Designing a minibinder against cystatin-B

The binder covers a face of cystatin-B, a cysteine protease inhibitor, here from a neopterygian fish. This surface comprises a glycine-rich N-terminal stretch, the start of a helix, and several strands with two loops joining them. Every structure and outcome below is a computer prediction, with no laboratory measurement behind it.

Target sequence: MSMMCGGISAPLDADEDIQKMCDNVKPHAEEKAGKKYDVFTAKTYTTQIVSGTNYFIKIHVGGDDHVHLRVYKKLPCHGGGLELSGMQHSKSLQDPIAYF

Starting binder, 85 residues: QDEPLDYKFLHRILAEYAQITEIRKEGDAYVVRARLVRRLKSGRIIPIRVRVRSKGSRLEAIEKVVMKLYIRALKKLGLPPPPHQ

The binder's first helix lies against target I49, V50 and S51, and its second runs from target L12 and D17 across to C77 and H78. Each design mutates the running best, initially this starting binder.

The first design is Q19E/L74A. Binder Q19, in the first strand, grazes target G6, G7 and I49, while L74, in the second helix, has no lasting contact. It ranks worse. E19 still brushes G7 and I49, but binder H11 and L14 lose packing around target V50, a change neither mutation readily explains.

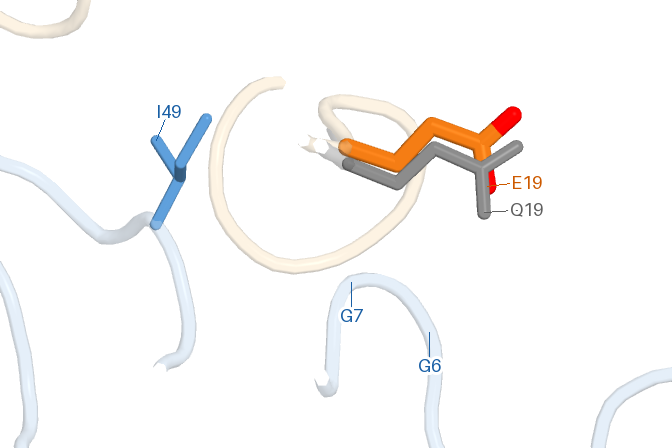
Q19E near target G6, G7 and I49, with the old side chain gray, the new one orange and target residues blue. The close-ups each come from a single predicted structure, whose polar contacts are dashed; the text follows the consensus of the predictions, so the two can differ.

A18V/Q19N pairs that strand position with binder A18, a loop residue that rests on target I49 and shares a backbone hydrogen bond with G7. The design scores far below the start, with no reliable binding arrangement predicted. Branched valine may crowd that backbone pairing, though Q19N could contribute.

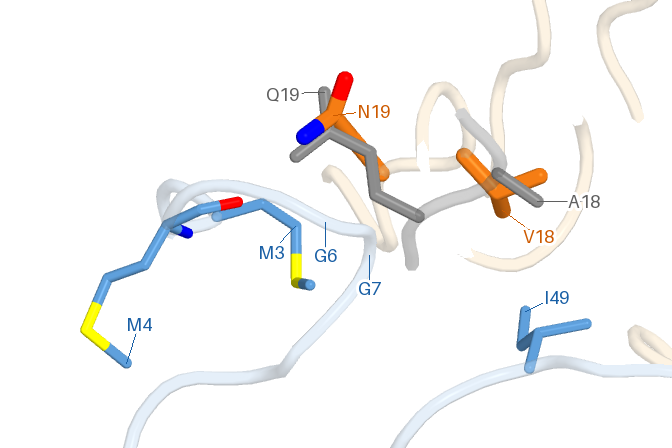
A18V/Q19N beside target G6, G7 and I49.

In E16S/A18N/T21Y/R58P, binder E16 and A18 start out bonded to the backbone of target G6 and G7, and T21 has no regular partner. R58 lies against target L12 and hydrogen-bonds to Y45 and the D13 backbone. The combination is predicted to be highly damaging, leaving the placement uncertain. Proline cannot supply arginine's bonds, and position 18 again grows larger, so there are several suspects.

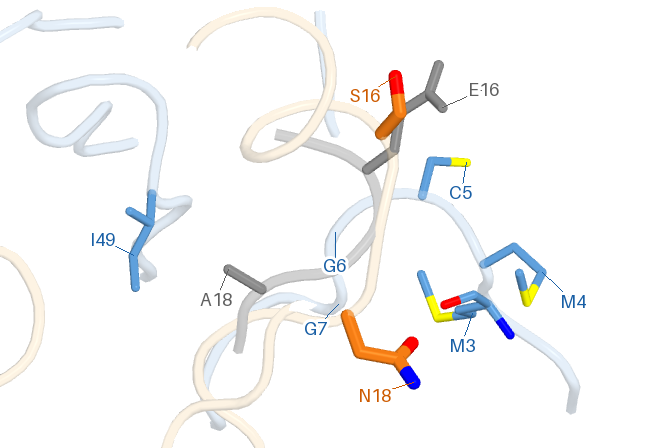
A18N and E16S beside target C5, G6, G7 and I49.

Next comes L59V/E63I/Q85L. On the binder's second helix, L59 touches target D17, M21 and Y55, and E63 forms a salt bridge with K73. Terminal Q85 skims the target's C77 loop. This ranks worse. V59 reaches only D17 and I18, I63 moves to P76, and L85 meets C77. These nonpolar contacts probably fail to repay the lost charge pair and Y55 packing.

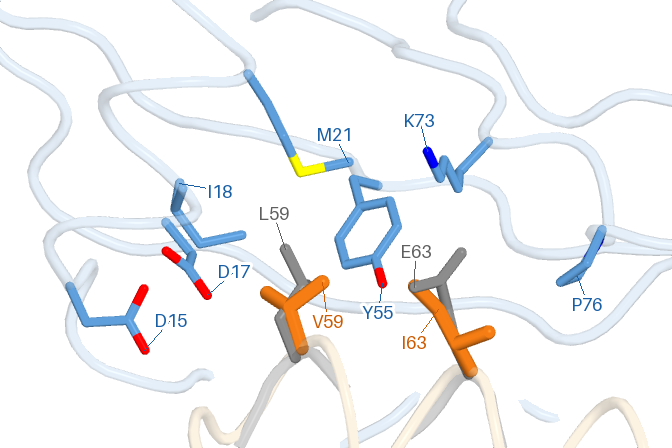
L59V/E63I among target D17, I18, Y55, K73 and P76.

I20W/L59F/E60K/L74A changes binder I20, a strand residue touching only target I49, along with L59 and two helix residues that make no regular contact. It scores above the start, and all four mutations carry forward. W20 spreads over target S9, T47 and I49 and hydrogen-bonds to the G7 and T47 backbones. F59 contacts D17, I18, Y55 and K73, while K60 only brushes D17. Binder E63 gains a bond to target T53, though R58 loses its bond to Y45. The broader aromatic coverage is a plausible cause, but L74A evidently can be part of a better design too.

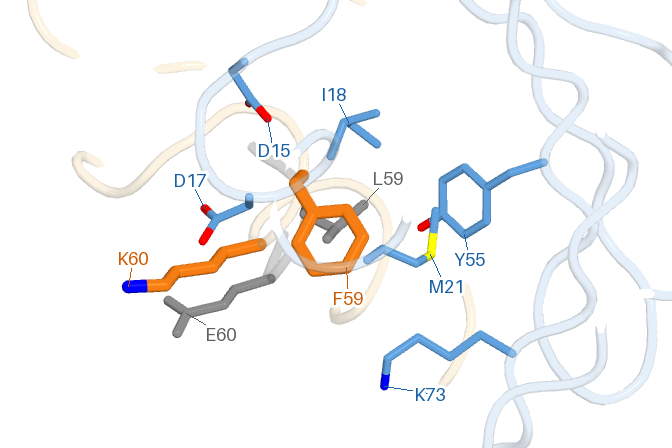
L59F/E60K near target D17, I18, Y55 and K73.

L10E/H11F/F59Y/L69Q alters both helices. Binder L10 grazes target S51, H11 sits against V50, S51 and Y72, F59 covers the Y55 patch, and L69 touches I49. The result falls far below the running best and has no dependable docking position. Polar glutamine may suit I49 poorly, although any of the four could be responsible.

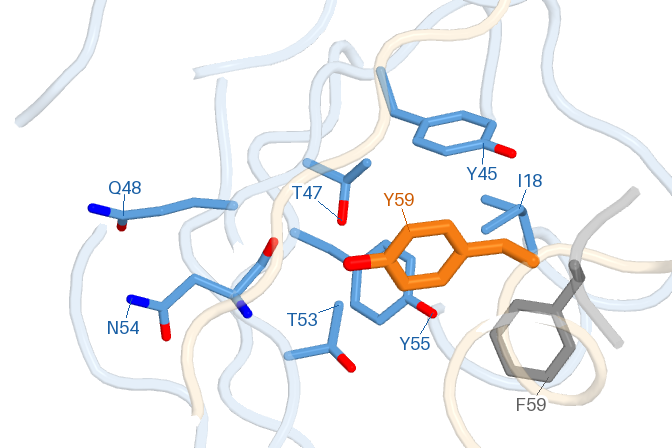
F59Y, overlaid on the earlier design's pose, near target I18, T53 and Y55.

Y7T/E16R/F59L/V66T replaces binder Y7, which lies on target S51 and H78, E16, now barely reaching G6, F59, and V66, which meets I49 and G52. The set is predicted to be tolerated, ranking about level, and is not kept. T7 makes only glancing contact, R16 none, and T66 retains G52 alone. L59 returns to D17, M21 and Y55, and binder E63 loses bonds to target T53 and Y55. So phenylalanine at 59 appears dispensable in this combination.

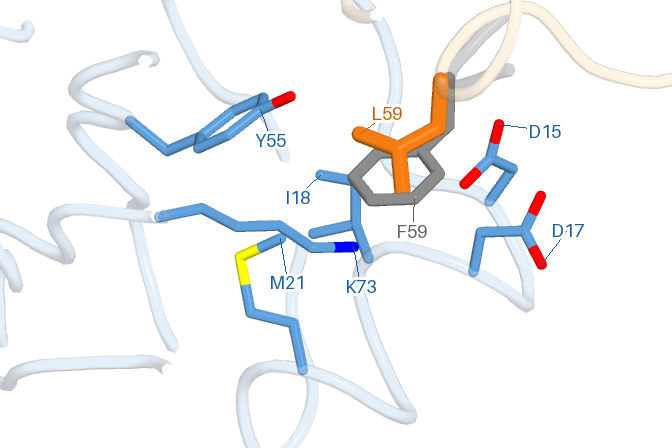
F59L against target D17, M21, Y55 and K73.

In Y17H/Q19E/V37F, binder Y17 in the first helix and V37 in the second strand have no sustained contact, and Q19 skims target I49. This design ranks better and becomes the running best. H17 and F37 stay off the target, and E19 brushes G7 and I49, so contacts do not explain the gain. Q19E, like L74A, has now accompanied both a loss and a gain.

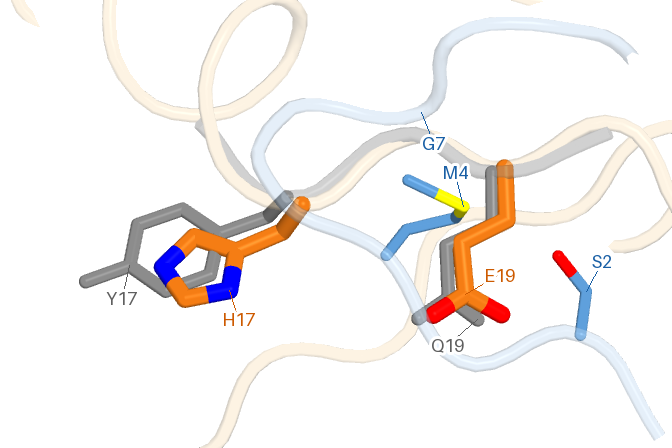
Q19E and Y17H near target S2, M4 and G7.

A15K/W20E/R58P/P82K takes in binder A15, lightly touching target G6 and Q48 to V50, the broadly packed W20, R58 at target L12 and D13, and the tail's P82 on C77. It ranks far worse. K15 gains V50, but E20, P58 and K82 hardly reach the target, and binder E63 loses its hydrogen bonds and its packing on target K73. Weakening several anchors together is the likely cost.

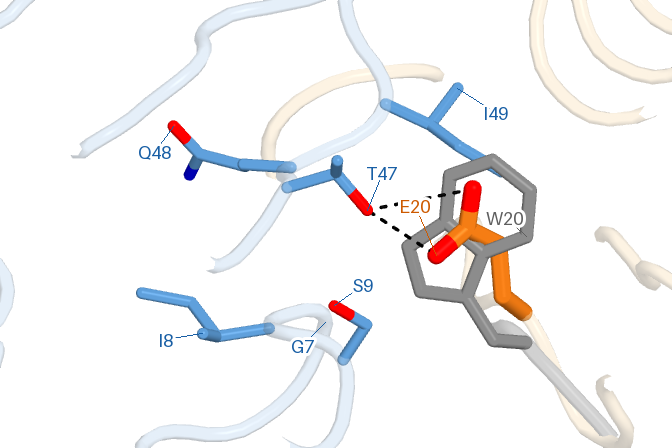
W20E beside target G7, S9, T47 and I49.

W20I/F59I exchanges the aromatics at target T47 and Y55 for isoleucines. It scores below the running best. I59 keeps all four of phenylalanine's partners, whereas I20 keeps only I49 and forfeits both backbone bonds. Binder H11, I23 and S57 also lose contacts. This points toward tryptophan's value, without isolating it.

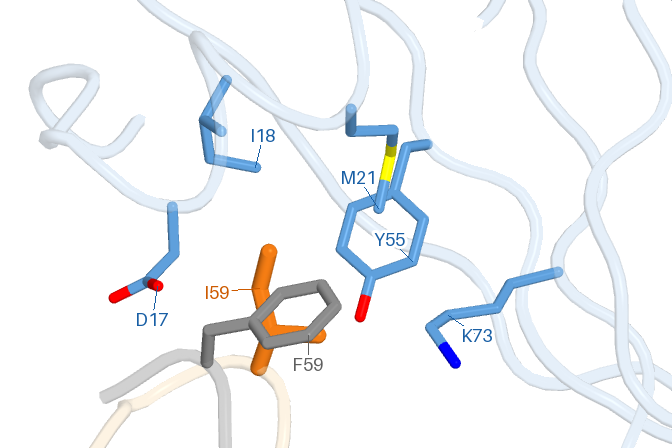
F59I among target D17, I18, Y55 and K73.

Y30W/L69I/P82N involves binder Y30, a second-strand residue with no regular contact, L69 on target I49, and P82 on C77. The prediction is that it is severely damaging, with no trustworthy complex emerging. The earlier contacts alone cannot say which mutation is responsible.

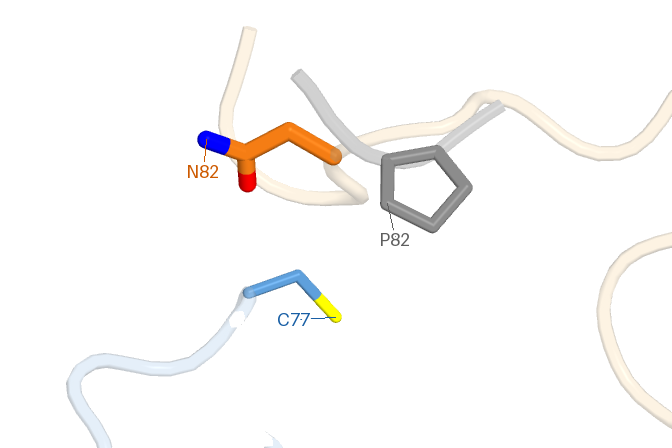
P82N, overlaid on the earlier design's pose, beside target C77.

A34Q/V66I enlarges binder A34, which grazes target I49 from the second strand, and V66, which nestles against I49, G52 and T53. It scores far below the running best and cannot be placed with confidence. Space here may be tight, which would fit the earlier tolerance of valine-sized threonine at 66.

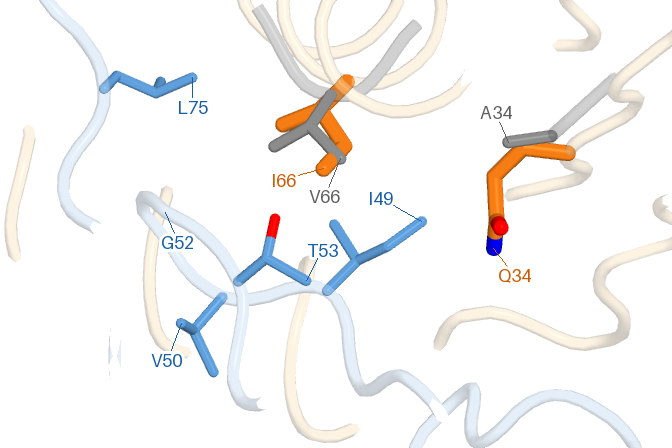
V66I and A34Q around target I49, G52 and T53.

With H11M/A18Y/M67Y, the residues replaced are binder H11, hydrogen-bonded to target S51, A18 on I49, and M67, stretched along L75, P76 and C77. The design ranks far worse, its binding mode unresolved. Every larger residue tried at 18 has accompanied such a result, suggesting limited room, though none was tested alone.

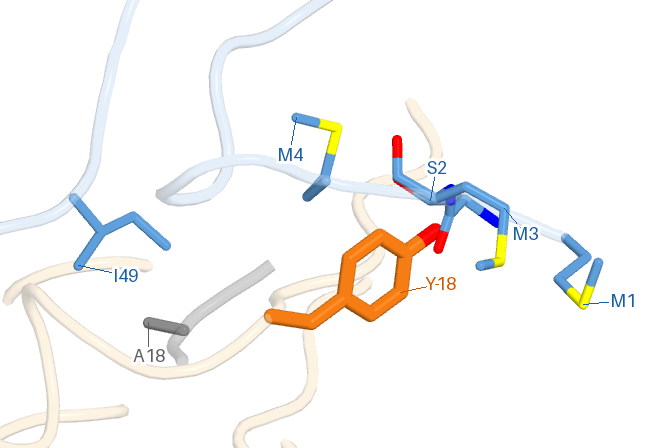
A18Y, overlaid on the earlier design's pose, near target M3, M4 and I49.

I23Q/A34P changes two binder strand residues, I23 on target L12 and A34 near I49. The pair is predicted to be very damaging and gives no credible docked structure. Glutamine is a poorer partner for leucine, and proline may disrupt the binder's sheet by removing a backbone hydrogen-bond donor.

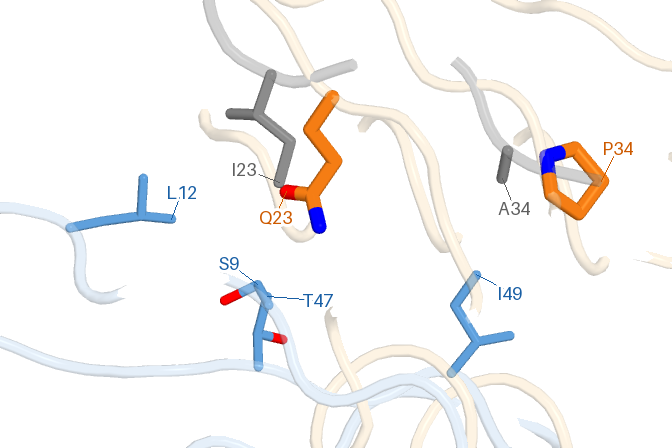
I23Q/A34P near target S9, L12, T47 and I49.

L69I/P82N revisits the binder residues on target I49 and C77, this time keeping Y30. It is predicted to be advantageous, and both mutations are kept. I69 holds I49, while N82 only brushes C77. Binder H11 and L14 gain packing on target V50 and I49, and A15's backbone bonds to Q48, although the H11 bond to S51 and V66 packing on I49 go. The first helix may be seating better. The comparison also implicates Y30W in the earlier triple mutant's drop, perhaps through the binder's own fold.

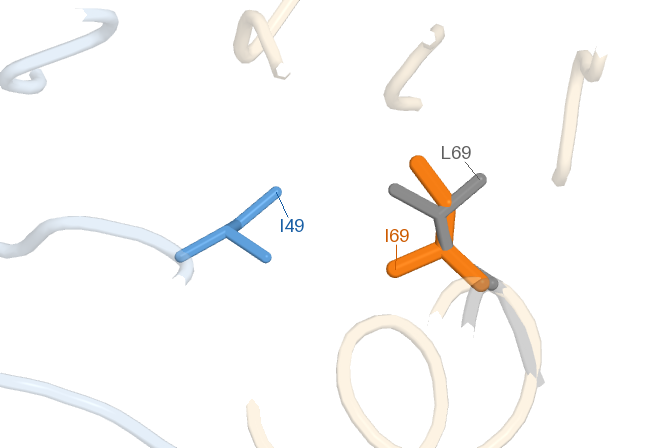
L69I against target I49.

M67W/Y70Q alters the binder helix facing target L75 to H78. M67 lines that loop, and Y70 touches S51, L75, C77 and H78, hydrogen-bonding to H78. This scores far below the running best, with no convincing placement. Glutamine probably cannot span both target loops as tyrosine does, and tryptophan may be too bulky at 67.

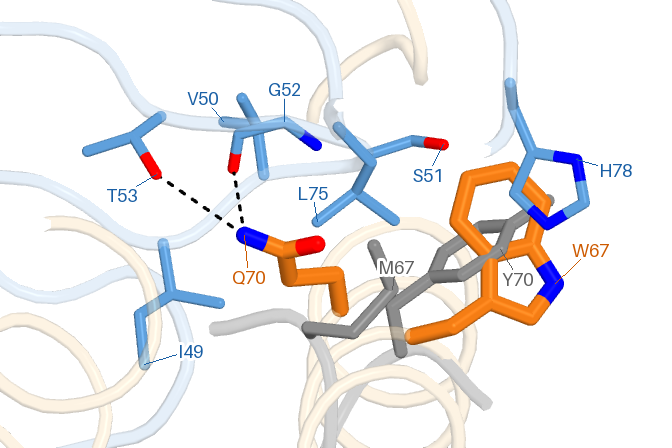
Y70Q and M67W near target S51, L75 and H78.

F59I/P81N combines binder F59, on the target's Y55 patch, with P81, whose backbone bonds to target H78. It ranks far worse, and the complex is left uncertain. Because I59 kept its contacts earlier, losing proline's rigidity in the tail is a reasonable suspect, but both designs containing I59 fell.

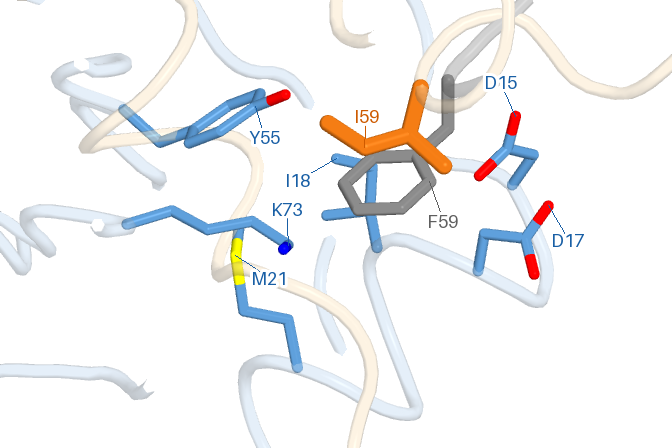
F59I, overlaid on the earlier design's pose, near target D17, I18, Y55 and K73.

The best design overall carries Y17H/Q19E/I20W/V37F/L59F/E60K/L69I/L74A/P82N. It ranks far better than the start, and its interface is predicted with confidence.

Final sequence: QDEPLDYKFLHRILAEHAEWTEIRKEGDAYVVRARLFRRLKSGRIIPIRVRVRSKGSRFKAIEKVVMKIYIRAAKKLGLPPNPHQ

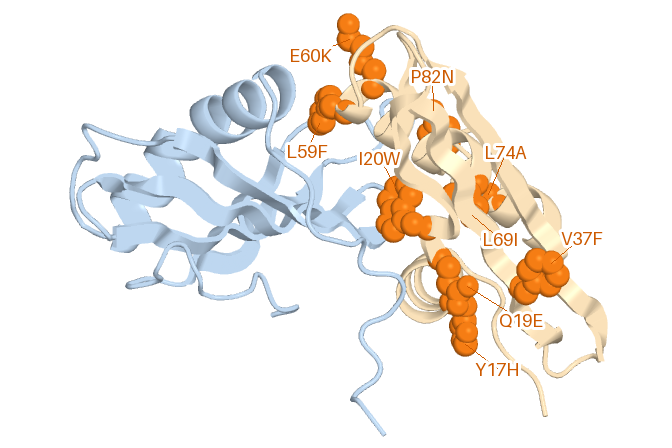
The final complex, with the target pale blue, the binder pale orange and side chains differing from the start as orange spheres.

The predictions favor a binder that surrounds target I49 and V50 with nonpolar surface, here L14, A18, W20 and I69, with H11 beside V50 and S51. Tryptophan at binder position 20 adds both breadth and backbone hydrogen bonds, while 18, 34 and 66 seem best kept compact. Near the target's helix, the favored arrangement has binder I23 and R58 on L12, S57 bonded to D17, and phenylalanine or leucine at 59 over Y55. Binder E63 supplies a negative charge for target K73 and bonds to T53 and Y55. The target's L75 to H78 loop is met by flexible M67, aromatic Y70 and the backbone of P81.

The predictions argue against proline at binder positions 34 and 58, added bulk at 18 and 67, polar replacements for the nonpolar anchors, and tryptophan at 30, even though Y30 has no lasting target contact. Most of these lessons come from combined mutations, so they remain inferences.